# Fitting a nanobody to a PPOX class F420-dependent oxidoreductase

A tryptophan sits in a loop of this PPOX class F420-dependent oxidoreductase, near a helical surface rich in aromatic side chains. A nanobody is modelled against both. The structures and outcomes described here are all computed predictions, with no binding measurements behind them.

Target sequence: MNESNSARVLKSAKYVSLITFRKSGEPVRSPVWFARFGESPNSYGVITETNSGKVKRVRANSRIEVQVCDAKGGVKTDAPKFSGVARLVTGDQAVAVRKAISKRYGLTYKLFLIYLFFSGLFKKKDGLPETNIIFELEN

Starting nanobody: QLQLVESGGGLVQAGGSLRLSCTASGSYDMIGWFRQGPGKEREFVASIVASNGRTYYVDSVKGRFTISRDNAKNTLYLQMNSLKSEDTAVYYCAAFEVIGEMLVDHWGKGTRVTVSS

Modelled complex:
Amino acid sequence: MNESNSARVLKSAKYVSLITFRKSGEPVRSPVWFARFGESPNSYGVITETNSGKVKRVRANSRIEVQVCDAKGGVKTDAPKFSGVARLVTGDQAVAVRKAISKRYGLTYKLFLIYLFFSGLFKKKDGLPETNIIFELEN
Amino acid sequence: QLQLVESGGGLVQAGGSLRLSCTASGSYDMIGWFRQGPGKEREFVASIVASNGRTYYVDSVKGRFTISRDNAKNTLYLQMNSLKSEDTAVYYCAAFEVIGEMLVDHWGKGTRVTVSS
């Protein structure tokens, strides 16, 4: 069984730059946590705020690209860029994505939740369902 | 690159006190202390949120440990009183930056604390 090129490269990556596109075709880059998700070896989950620009752009255009990046979104010269398709998930699948992220990032994820609670950022709710991203890379 | 340098570890008798220091080279959103005892996983000890100064402690150290900072020196402290043998660990300073919907961690090399009975 051959491992895909993207699966091999992303296996050791801590962050990826998720590239989504405006209606104009302009790319927008966001460094994100990501975790293997689902049955396909090329399928990954990303948590995001429900009203984020990433969610709006994926809703309008499902095409995405990813590159391995550092925490600030910096990419190495010649970093491979992988193309794929994203979809938005809510309900049980959104929760499952969040759990996959929690499992992958462990203590750091728990500390993020503590930070949100103690900084007062948990209070903002607008009644919208939790919406996360699943993407699948072609290669 | 945010760098963190711990100091103040050492050997101390049970019931004694020790103060740890951690100097940070830049800014952060949250900073705290973690420890790893022999044969154990690293565990949270205490933290401060930079924007509002709120502190949080693991239950086993409440009332004995105090986290504080001197912003002029960009230095974090952990005052450890009434030390017990189970407090023996390598103590790590860690700082956290919020970037979008993720937390990015930075770790010091650690300072060893040994509490003898």
């Amino acid at each position: 069984m051959n491992e895909s090129n993207s699966a091999r490269v992303l296996k050791s990556a801590k962050y990826v730059s998720l590239i989504t596109f405006r209606k104009s075709g302009e790319p927008v880059r966001s460094p994100v946590w990501f975790a293997r998700f689902g049955e396909s070896p090329n399928s990954y989950g990303v948590i995001t705020e429900t009203n984020s620009g990433k969610v709006k752009r994926v809703r309008a255009n499902s095409r995405i690209e990813v590159q391995v990046c550092d925490a600030k979104g910096g990419v190495k010269t010649d970093a491979p860029k992988f193309s794929g398709v994203a979809r938005l998930v809510t309900g049980d699948q959104a929760v499952a994505v969040r759990k996959a992220i929690s499992k992958r990032y462990g203590l750091t994820y728990k500390l993020f939740l503590i930070y949100l609670f103690f900084s007062g950022l948990f209070k903002k709710k607008d009644g919208l369902p939790e919406t996360n991203i699943i993407f699948e890379l072609e290669n | 690159q945010l760098q963190l340098v711990e100091s103040g570890g050492g050997l101390v008798q049970a019931g004694g006190s020790l103060r740890l220091s951690c100097t940070a080279s830049g800014s952060y959103d949250m900073i705290g202390w973690f420890r790893q005892g022999p044969g154990k996983e690293r565990e949270f000890v205490a933290s401060i949120v930079a924007s509002n100064g709120r502190t949080y402690y693991v239950d086993s150290v409440k009332g004995r440990f105090t986290i504080s900072r001197d912003n002029a020196k960009n230095t974090l402290y952990l005052q450890m009183n009434s030390l017990k043998s189970e407090d023996t660990a390598v103590y790590y300073c860690a700082a956290f930056e919020v970037i979008g919907e993720m937390l990015v961690d930075h770790w010091g090399k650690g300072t060893r604390v040994t509490v003898s009975s």

Residues are numbered sequentially along each chain, not by an antibody scheme. The nanobody's first two binding loops, CDR1 and CDR2, meet the target helix around Tyr115 and Phe118, while CDR3 reaches target Trp33 and the surrounding loops. Each variant is built on and compared with the template, the best design so far.

## CDR3 and its surroundings

What does E101A/M102I/D105E do in CDR3? It is predicted to stabilize the complex, and the variant becomes the template. Binder Glu101 has a salt bridge to target Lys54 but lies near the like charge of Glu49; alanine gives up both and rests against target Ile47, Thr48 and Glu49. Binder Ile102 keeps methionine's contacts with target Tyr15, Val32 and Trp33, while position 105 trades a salt bridge with target Lys14 for a hydrogen bond to Thr108. Relief of charge repulsion may help, though no mutation is isolated.

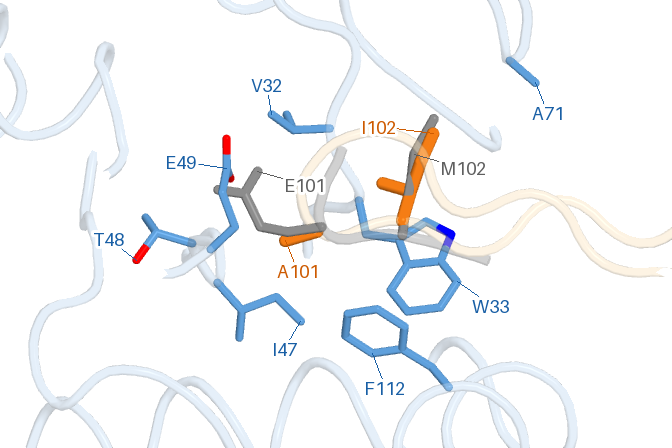
E101A and M102I near target Val32, Trp33, Ile47, Thr48 and Glu49, with old side chains gray, new ones orange and target residues blue. Throughout, dashed lines are the polar contacts of just the one model drawn; some don't hold up in repeat predictions, and the text doesn't count them.

How does M30Q/V98P/L103M, spanning CDR1 and CDR3, fare? It is predicted to destabilize the complex greatly, with no reliable binding arrangement. In the template, binder Met30 and Val98 touch target Tyr115, and binder Leu103 nestles among target Trp33, Thr108, Leu111 and Phe112. Glutamine's polarity, proline's backbone constraint or methionine's different shape could each disturb this largely hydrophobic fit.

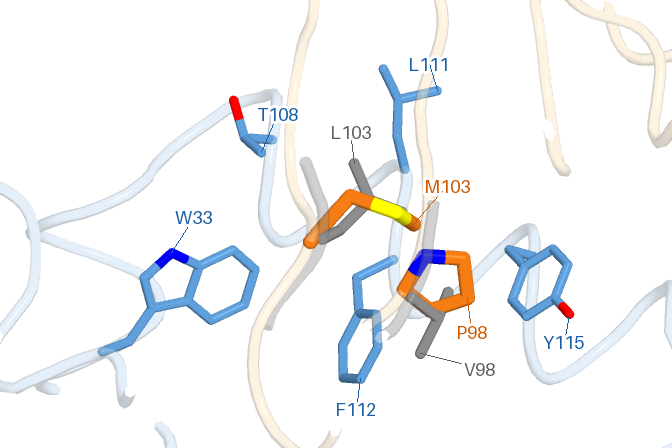
L103M and V98P beside target Trp33, Leu111, Phe112 and Tyr115.

What follows from Y56S/I102Y, just past CDR2 and within CDR3? Predicted stability is about the same, so the template stays. Binder Ser56 still touches target Phe118. Binder Tyr102 exchanges contact with target Val32 for Pro31 and hydrogen-bonds to the backbone of target Ala71, without any net benefit for the pair.

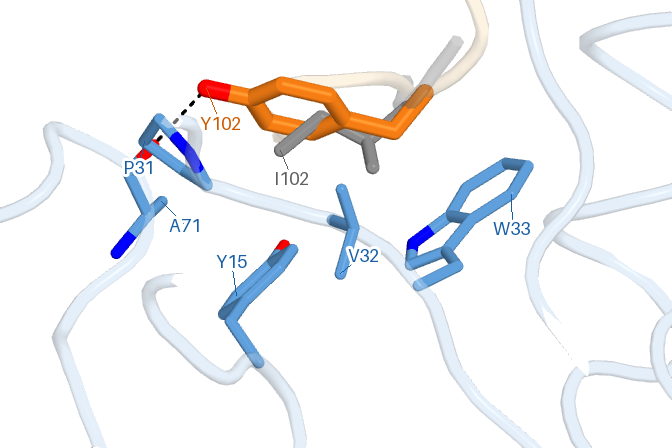
I102Y among target Tyr15, Pro31, Val32, Trp33 and Ala71.

And if that tyrosine comes with two CDR3 neighbours, as V98K/G100I/I102Y? Strong destabilization is predicted. Binder Tyr102 makes the same hydrogen bond, but Lys98 lacks valine's contact with target Phe112, and binder Ile100 presses on target Glu49, which glycine only grazes. Binder Leu103 also loses target Trp33. A charge beside the aromatic helix, or bulk replacing a flexible glycine, may distort the loop.

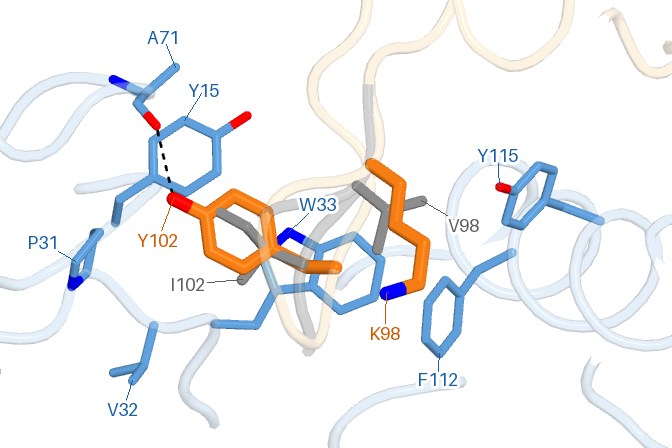
I102Y and V98K with target Tyr15, Trp33, Ala71, Phe112 and Tyr115.

## CDR2 and the middle of CDR3

What happens with R54K/E97N/A101G, which alters CDR2 and CDR3? This variant is predicted to destabilize the complex. Binder Lys54 settles against target Phe118, while position 97 loses a marginal contact with target Lys72. Binder Gly101 cannot reproduce alanine's packing against target Ile47, Thr48 and Glu49, making the missing methyl group one plausible cause.

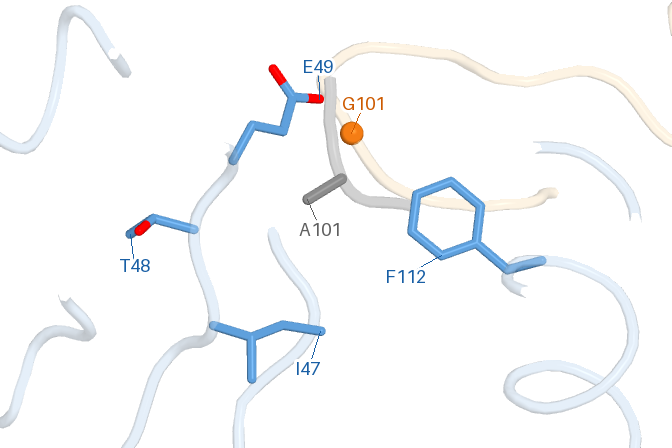
A101G facing target Ile47, Thr48, Glu49 and Phe112.

How does the same glycine fare in V49L/A50T/A101G? The complex is predicted to be far less stable. In CDR2, Leu49 keeps valine's contacts with target Phe118 and Ser119, and position 50 still has no lasting partner. Binder Gly101 again sheds packing, and binder Asp29 loses target Tyr115. The glycine may contribute, but the contacts do not clearly explain so large a decline.

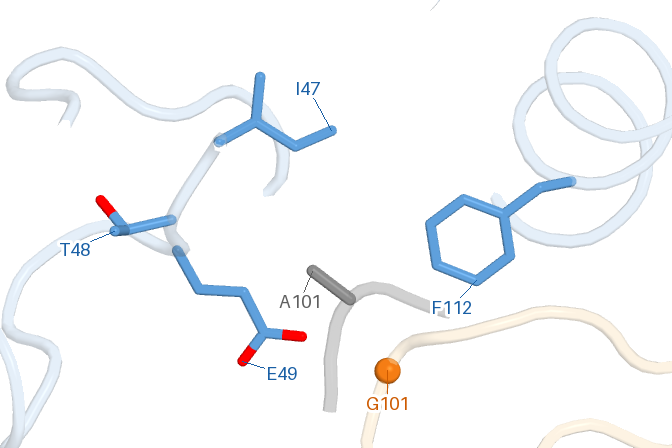
A101G alongside target Ile47, Thr48, Glu49 and Phe112.

Does Y56F/I102Y, which keeps a ring just past CDR2, shift the balance? It is predicted to leave stability essentially unchanged and is not kept. Binder Phe56 touches target Ile114 as well as Phe118, and binder Tyr102 again bonds to the backbone of target Ala71. Since serine gives a similar result, position 56 appears fairly tolerant.

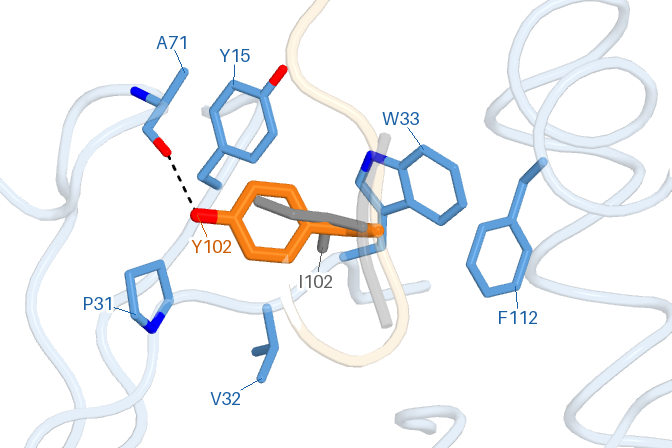
I102Y near target Tyr15, Pro31, Trp33 and Ala71.

What about A50S alone, adding a hydroxyl to CDR2? The mutation is predicted to stabilize the complex and joins the template. Neither alanine nor serine holds a contact with the target. Elsewhere, framework Phe44 of the binder gains target Phe118, while several contacts disappear, including binder Asn52's hydrogen bond to that residue's backbone. Serine may influence the loop's shape, but the contacts leave the gain unexplained.

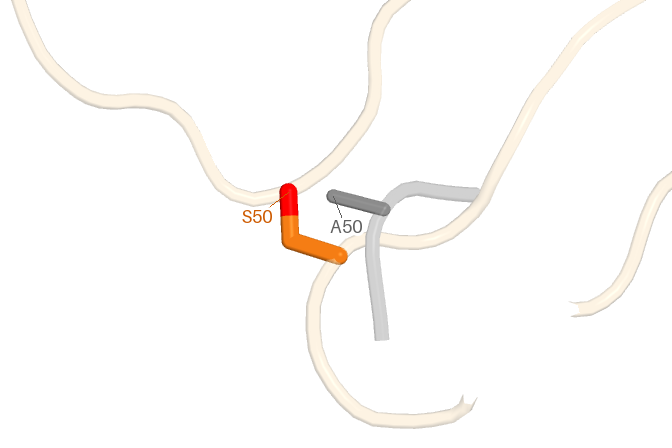
A50S, with no target residue close enough to be drawn.

Does removing a CDR2 charge with R54M matter? Predicted stability holds roughly level, and the template is retained. Binder Arg54 only brushes target Phe122, and methionine finds no consistent partner, suggesting that this charge contributes little.

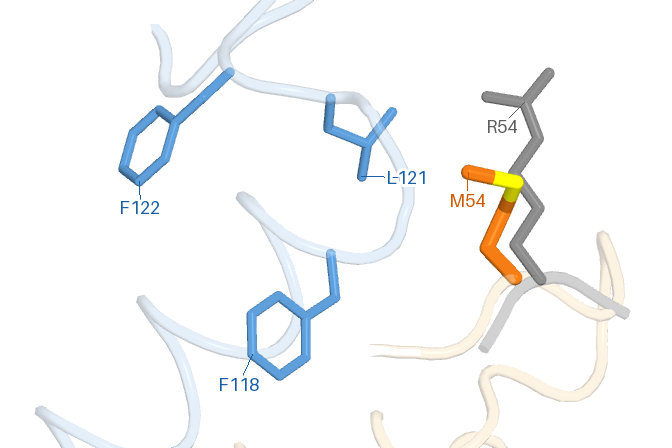
R54M with target Phe118, Leu121 and Phe122.

What comes of R54K/F96R/G100A, across CDR2 and CDR3? It is predicted to destabilize the complex severely, and the nanobody cannot be placed with confidence. In the template, binder Phe96 lies against target Leu111, whereas binder Arg54 and Gly100 hardly reach the target. Arginine would put a charge against that leucine, and alanine could restrict the loop, though their effects cannot be separated.

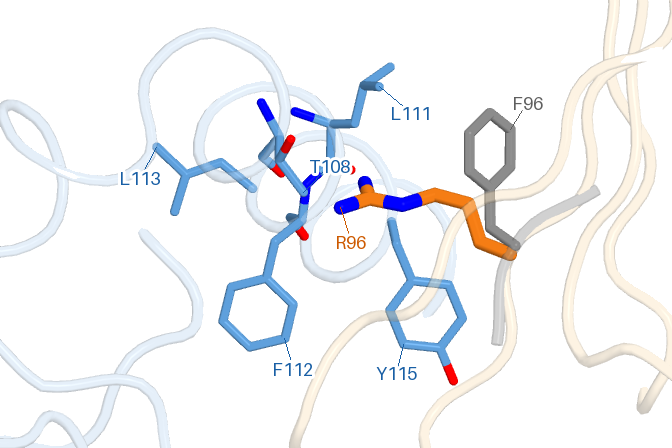
F96R laid onto the earlier design's pose, near target Thr108, Leu111, Phe112 and Tyr115.

How does CDR3 respond to a large ring, in A101W? The prediction is a less stable complex. Tryptophan keeps alanine's contacts with target Ile47 and Thr48 and adds Glu49, Phe112 and Leu116, but binder Val98 loses target Phe112. The ring may win its contacts by displacing the rest of the loop, so touching more of the target need not mean fitting better.

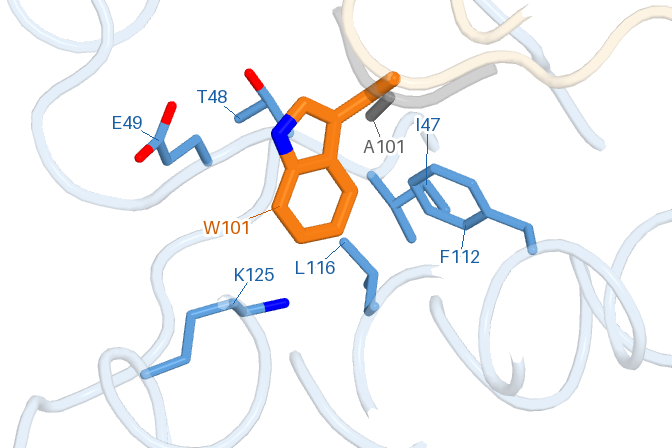
A101W among target Ile47, Thr48, Glu49, Phe112 and Leu116.

## The target helix and the loops beside it

What does M30W/R54V do in CDR1 and CDR2? It is predicted to stabilize the complex, and both mutations enter the template. Where binder Met30 touches only target Tyr115, tryptophan spans Leu111, Ile114, Tyr115 and Phe118. Residues three or four apart share a helical face, and a broad ring suits this hydrophobic one. Binder Val54 makes no lasting contact, so tryptophan is the likelier contributor, although this pair alone cannot establish that.

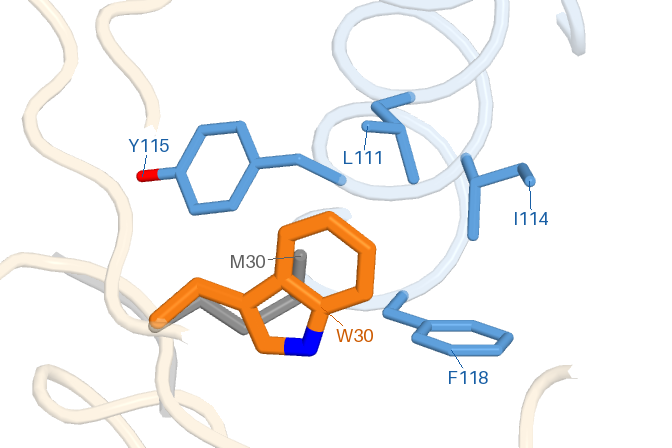
M30W against target Leu111, Ile114, Tyr115 and Phe118.

What if Y56I/L103Y removes a ring after CDR2 and adds one in CDR3? A large loss of stability is predicted, with no dependable model of the complex. The template's Tyr56 meets target Phe118, and its Leu103 sits among target Trp33, Leu111 and Phe112. The earlier tolerance at position 56 points suspicion toward position 103.

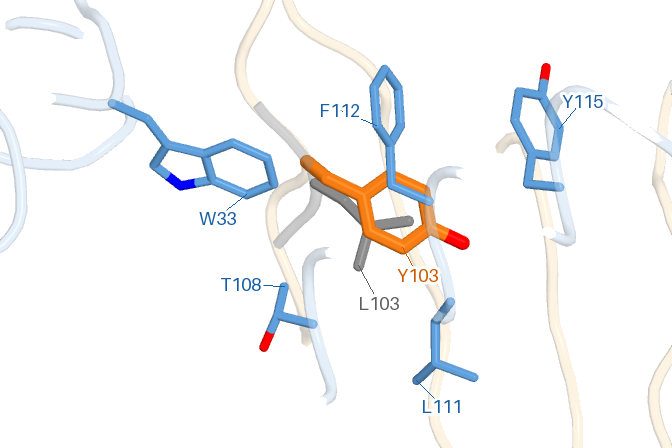
L103Y beside target Trp33, Leu111 and Phe112.

How do the larger CDR2 and CDR3 side chains of V49M/F96Y/A101L fare? Together they are predicted to destabilize the complex sharply, leaving its geometry uncertain. In the template, binder Val49 touches target Phe118 and Ser119, binder Phe96 touches target Leu111, and binder Ala101 fits against target Ile47, Thr48 and Phe112. Leucine may crowd that space, consistent with A101W, but either other mutation could also be responsible.

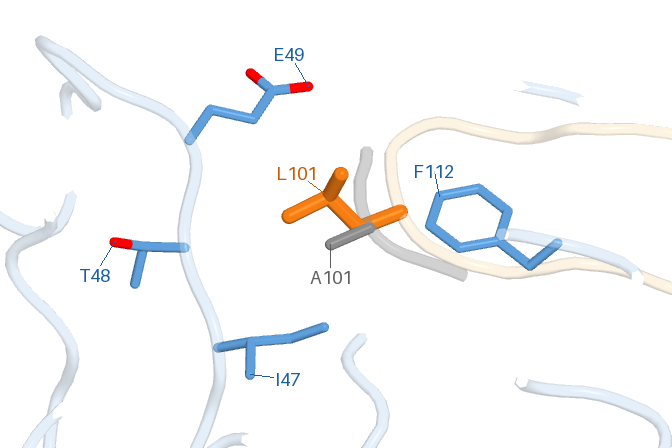
A101L facing target Ile47, Thr48, Glu49 and Phe112.

What does L103Y do by itself? This CDR3 mutation is predicted to destabilize the complex greatly, and no trustworthy arrangement emerges. The space leucine occupies among target Trp33, Leu111 and Phe112 probably cannot accept a longer, rigid side chain with a polar tip. That could also account for the Y56I/L103Y result.

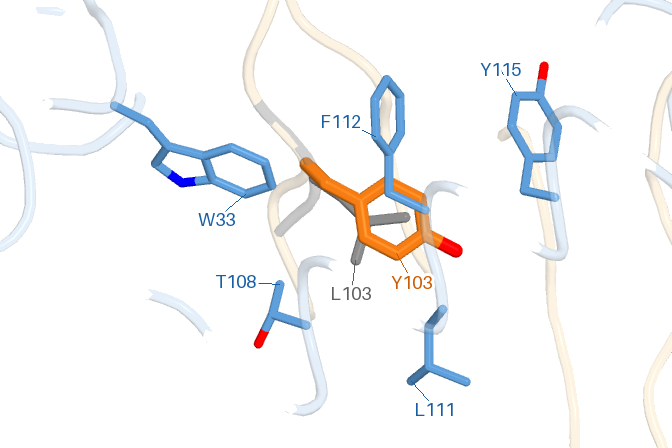
L103Y with target Trp33, Thr108, Leu111, Phe112 and Tyr115.

And its neighbour I102Y, on its own? On this template, it is predicted to destabilize the complex. Tyrosine retains isoleucine's contacts with target Tyr15, Pro31, Val32 and Trp33 and adds the backbone hydrogen bond to Ala71, but binder Ala101 loses target Phe112. Accommodating the ring may cost as much as the bond returns, or more, which would explain why no variant carrying it improves on its template.

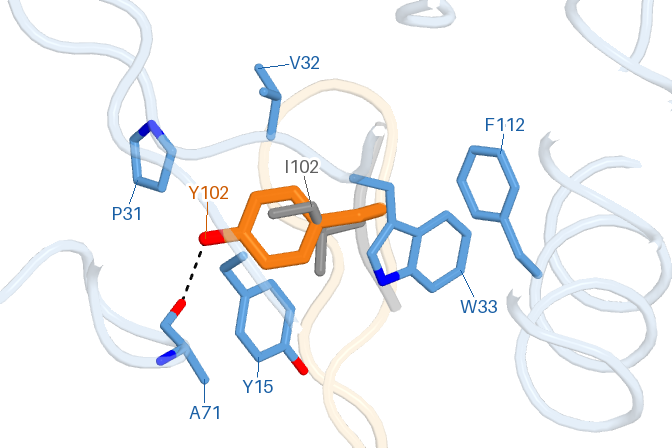
I102Y amid target Tyr15, Pro31, Val32, Trp33, Ala71 and Phe112.

What happens when W30I puts a branched aliphatic side chain in CDR1? The complex is predicted to become much less stable. Isoleucine keeps target Tyr115 but loses Leu111, Ile114 and Phe118. Gains elsewhere, including binder Asn52's restored hydrogen bond to the backbone of target Phe118, do not compensate. This single change suggests that tryptophan's breadth matters beyond simple hydrophobicity.

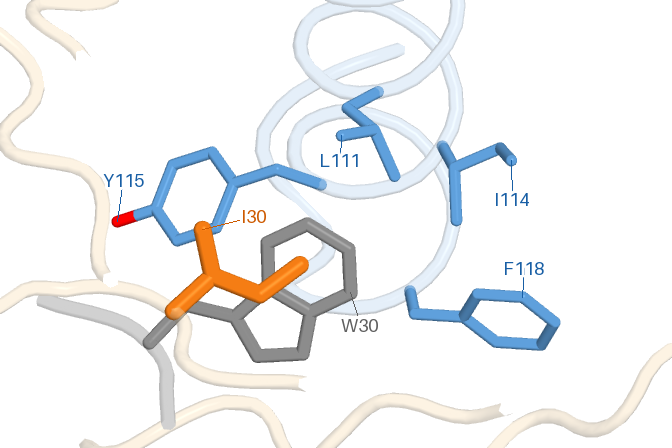
W30I against target Leu111, Ile114, Tyr115 and Phe118.

## The whole interface

The best design carries M30W/A50S/R54V/E101A/M102I/D105E. It is predicted to form a far more stable complex than the starting nanobody, and its interface is modelled with confidence.

Final nanobody: QLQLVESGGGLVQAGGSLRLSCTASGSYDWIGWFRQGPGKEREFVASIVSSNGVTYYVDSVKGRFTISRDNAKNTLYLQMNSLKSEDTAVYYCAAFEVIGAILVEHWGKGTRVTVSS

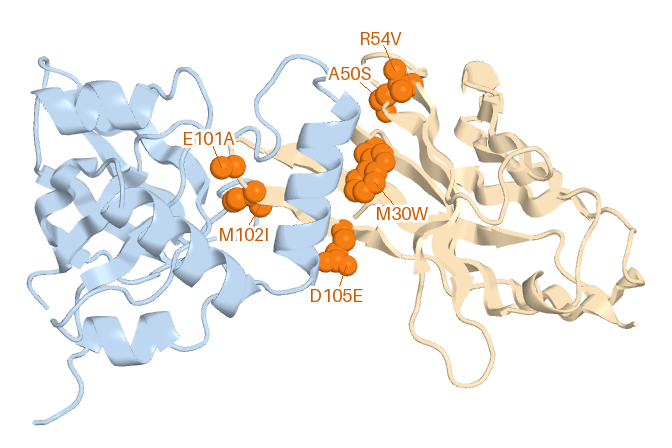
The final complex, with the target pale blue, the binder pale orange and side chains that differ from the start as orange spheres.

The predictions favor a broad aromatic side chain at binder position 30, covering the helical face formed by target Leu111, Ile114, Tyr115 and Phe118. In CDR3 they favor closely fitted hydrophobic residues: alanine at 101 against target Ile47 and Thr48, isoleucine at 102 beside target Tyr15 and Trp33, and leucine at 103 between target Trp33 and the helix. Binder Glu97 and Glu105 supply polar links to target Lys72 and Thr108, though neither is tested alone. Serine is preferred to alanine at binder position 50 for unclear reasons, while positions 54 and 56 appear more permissive.

The predictions argue against shrinking binder Trp30 to isoleucine or placing large rings at 101 through 103, even when they add contacts. Less certainly, because the evidence comes from combined mutations, they favor keeping binder Phe96, Val98 and Gly100, avoiding glycine at 101, and keeping positive charges at 96 and 98 away from the hydrophobic helix.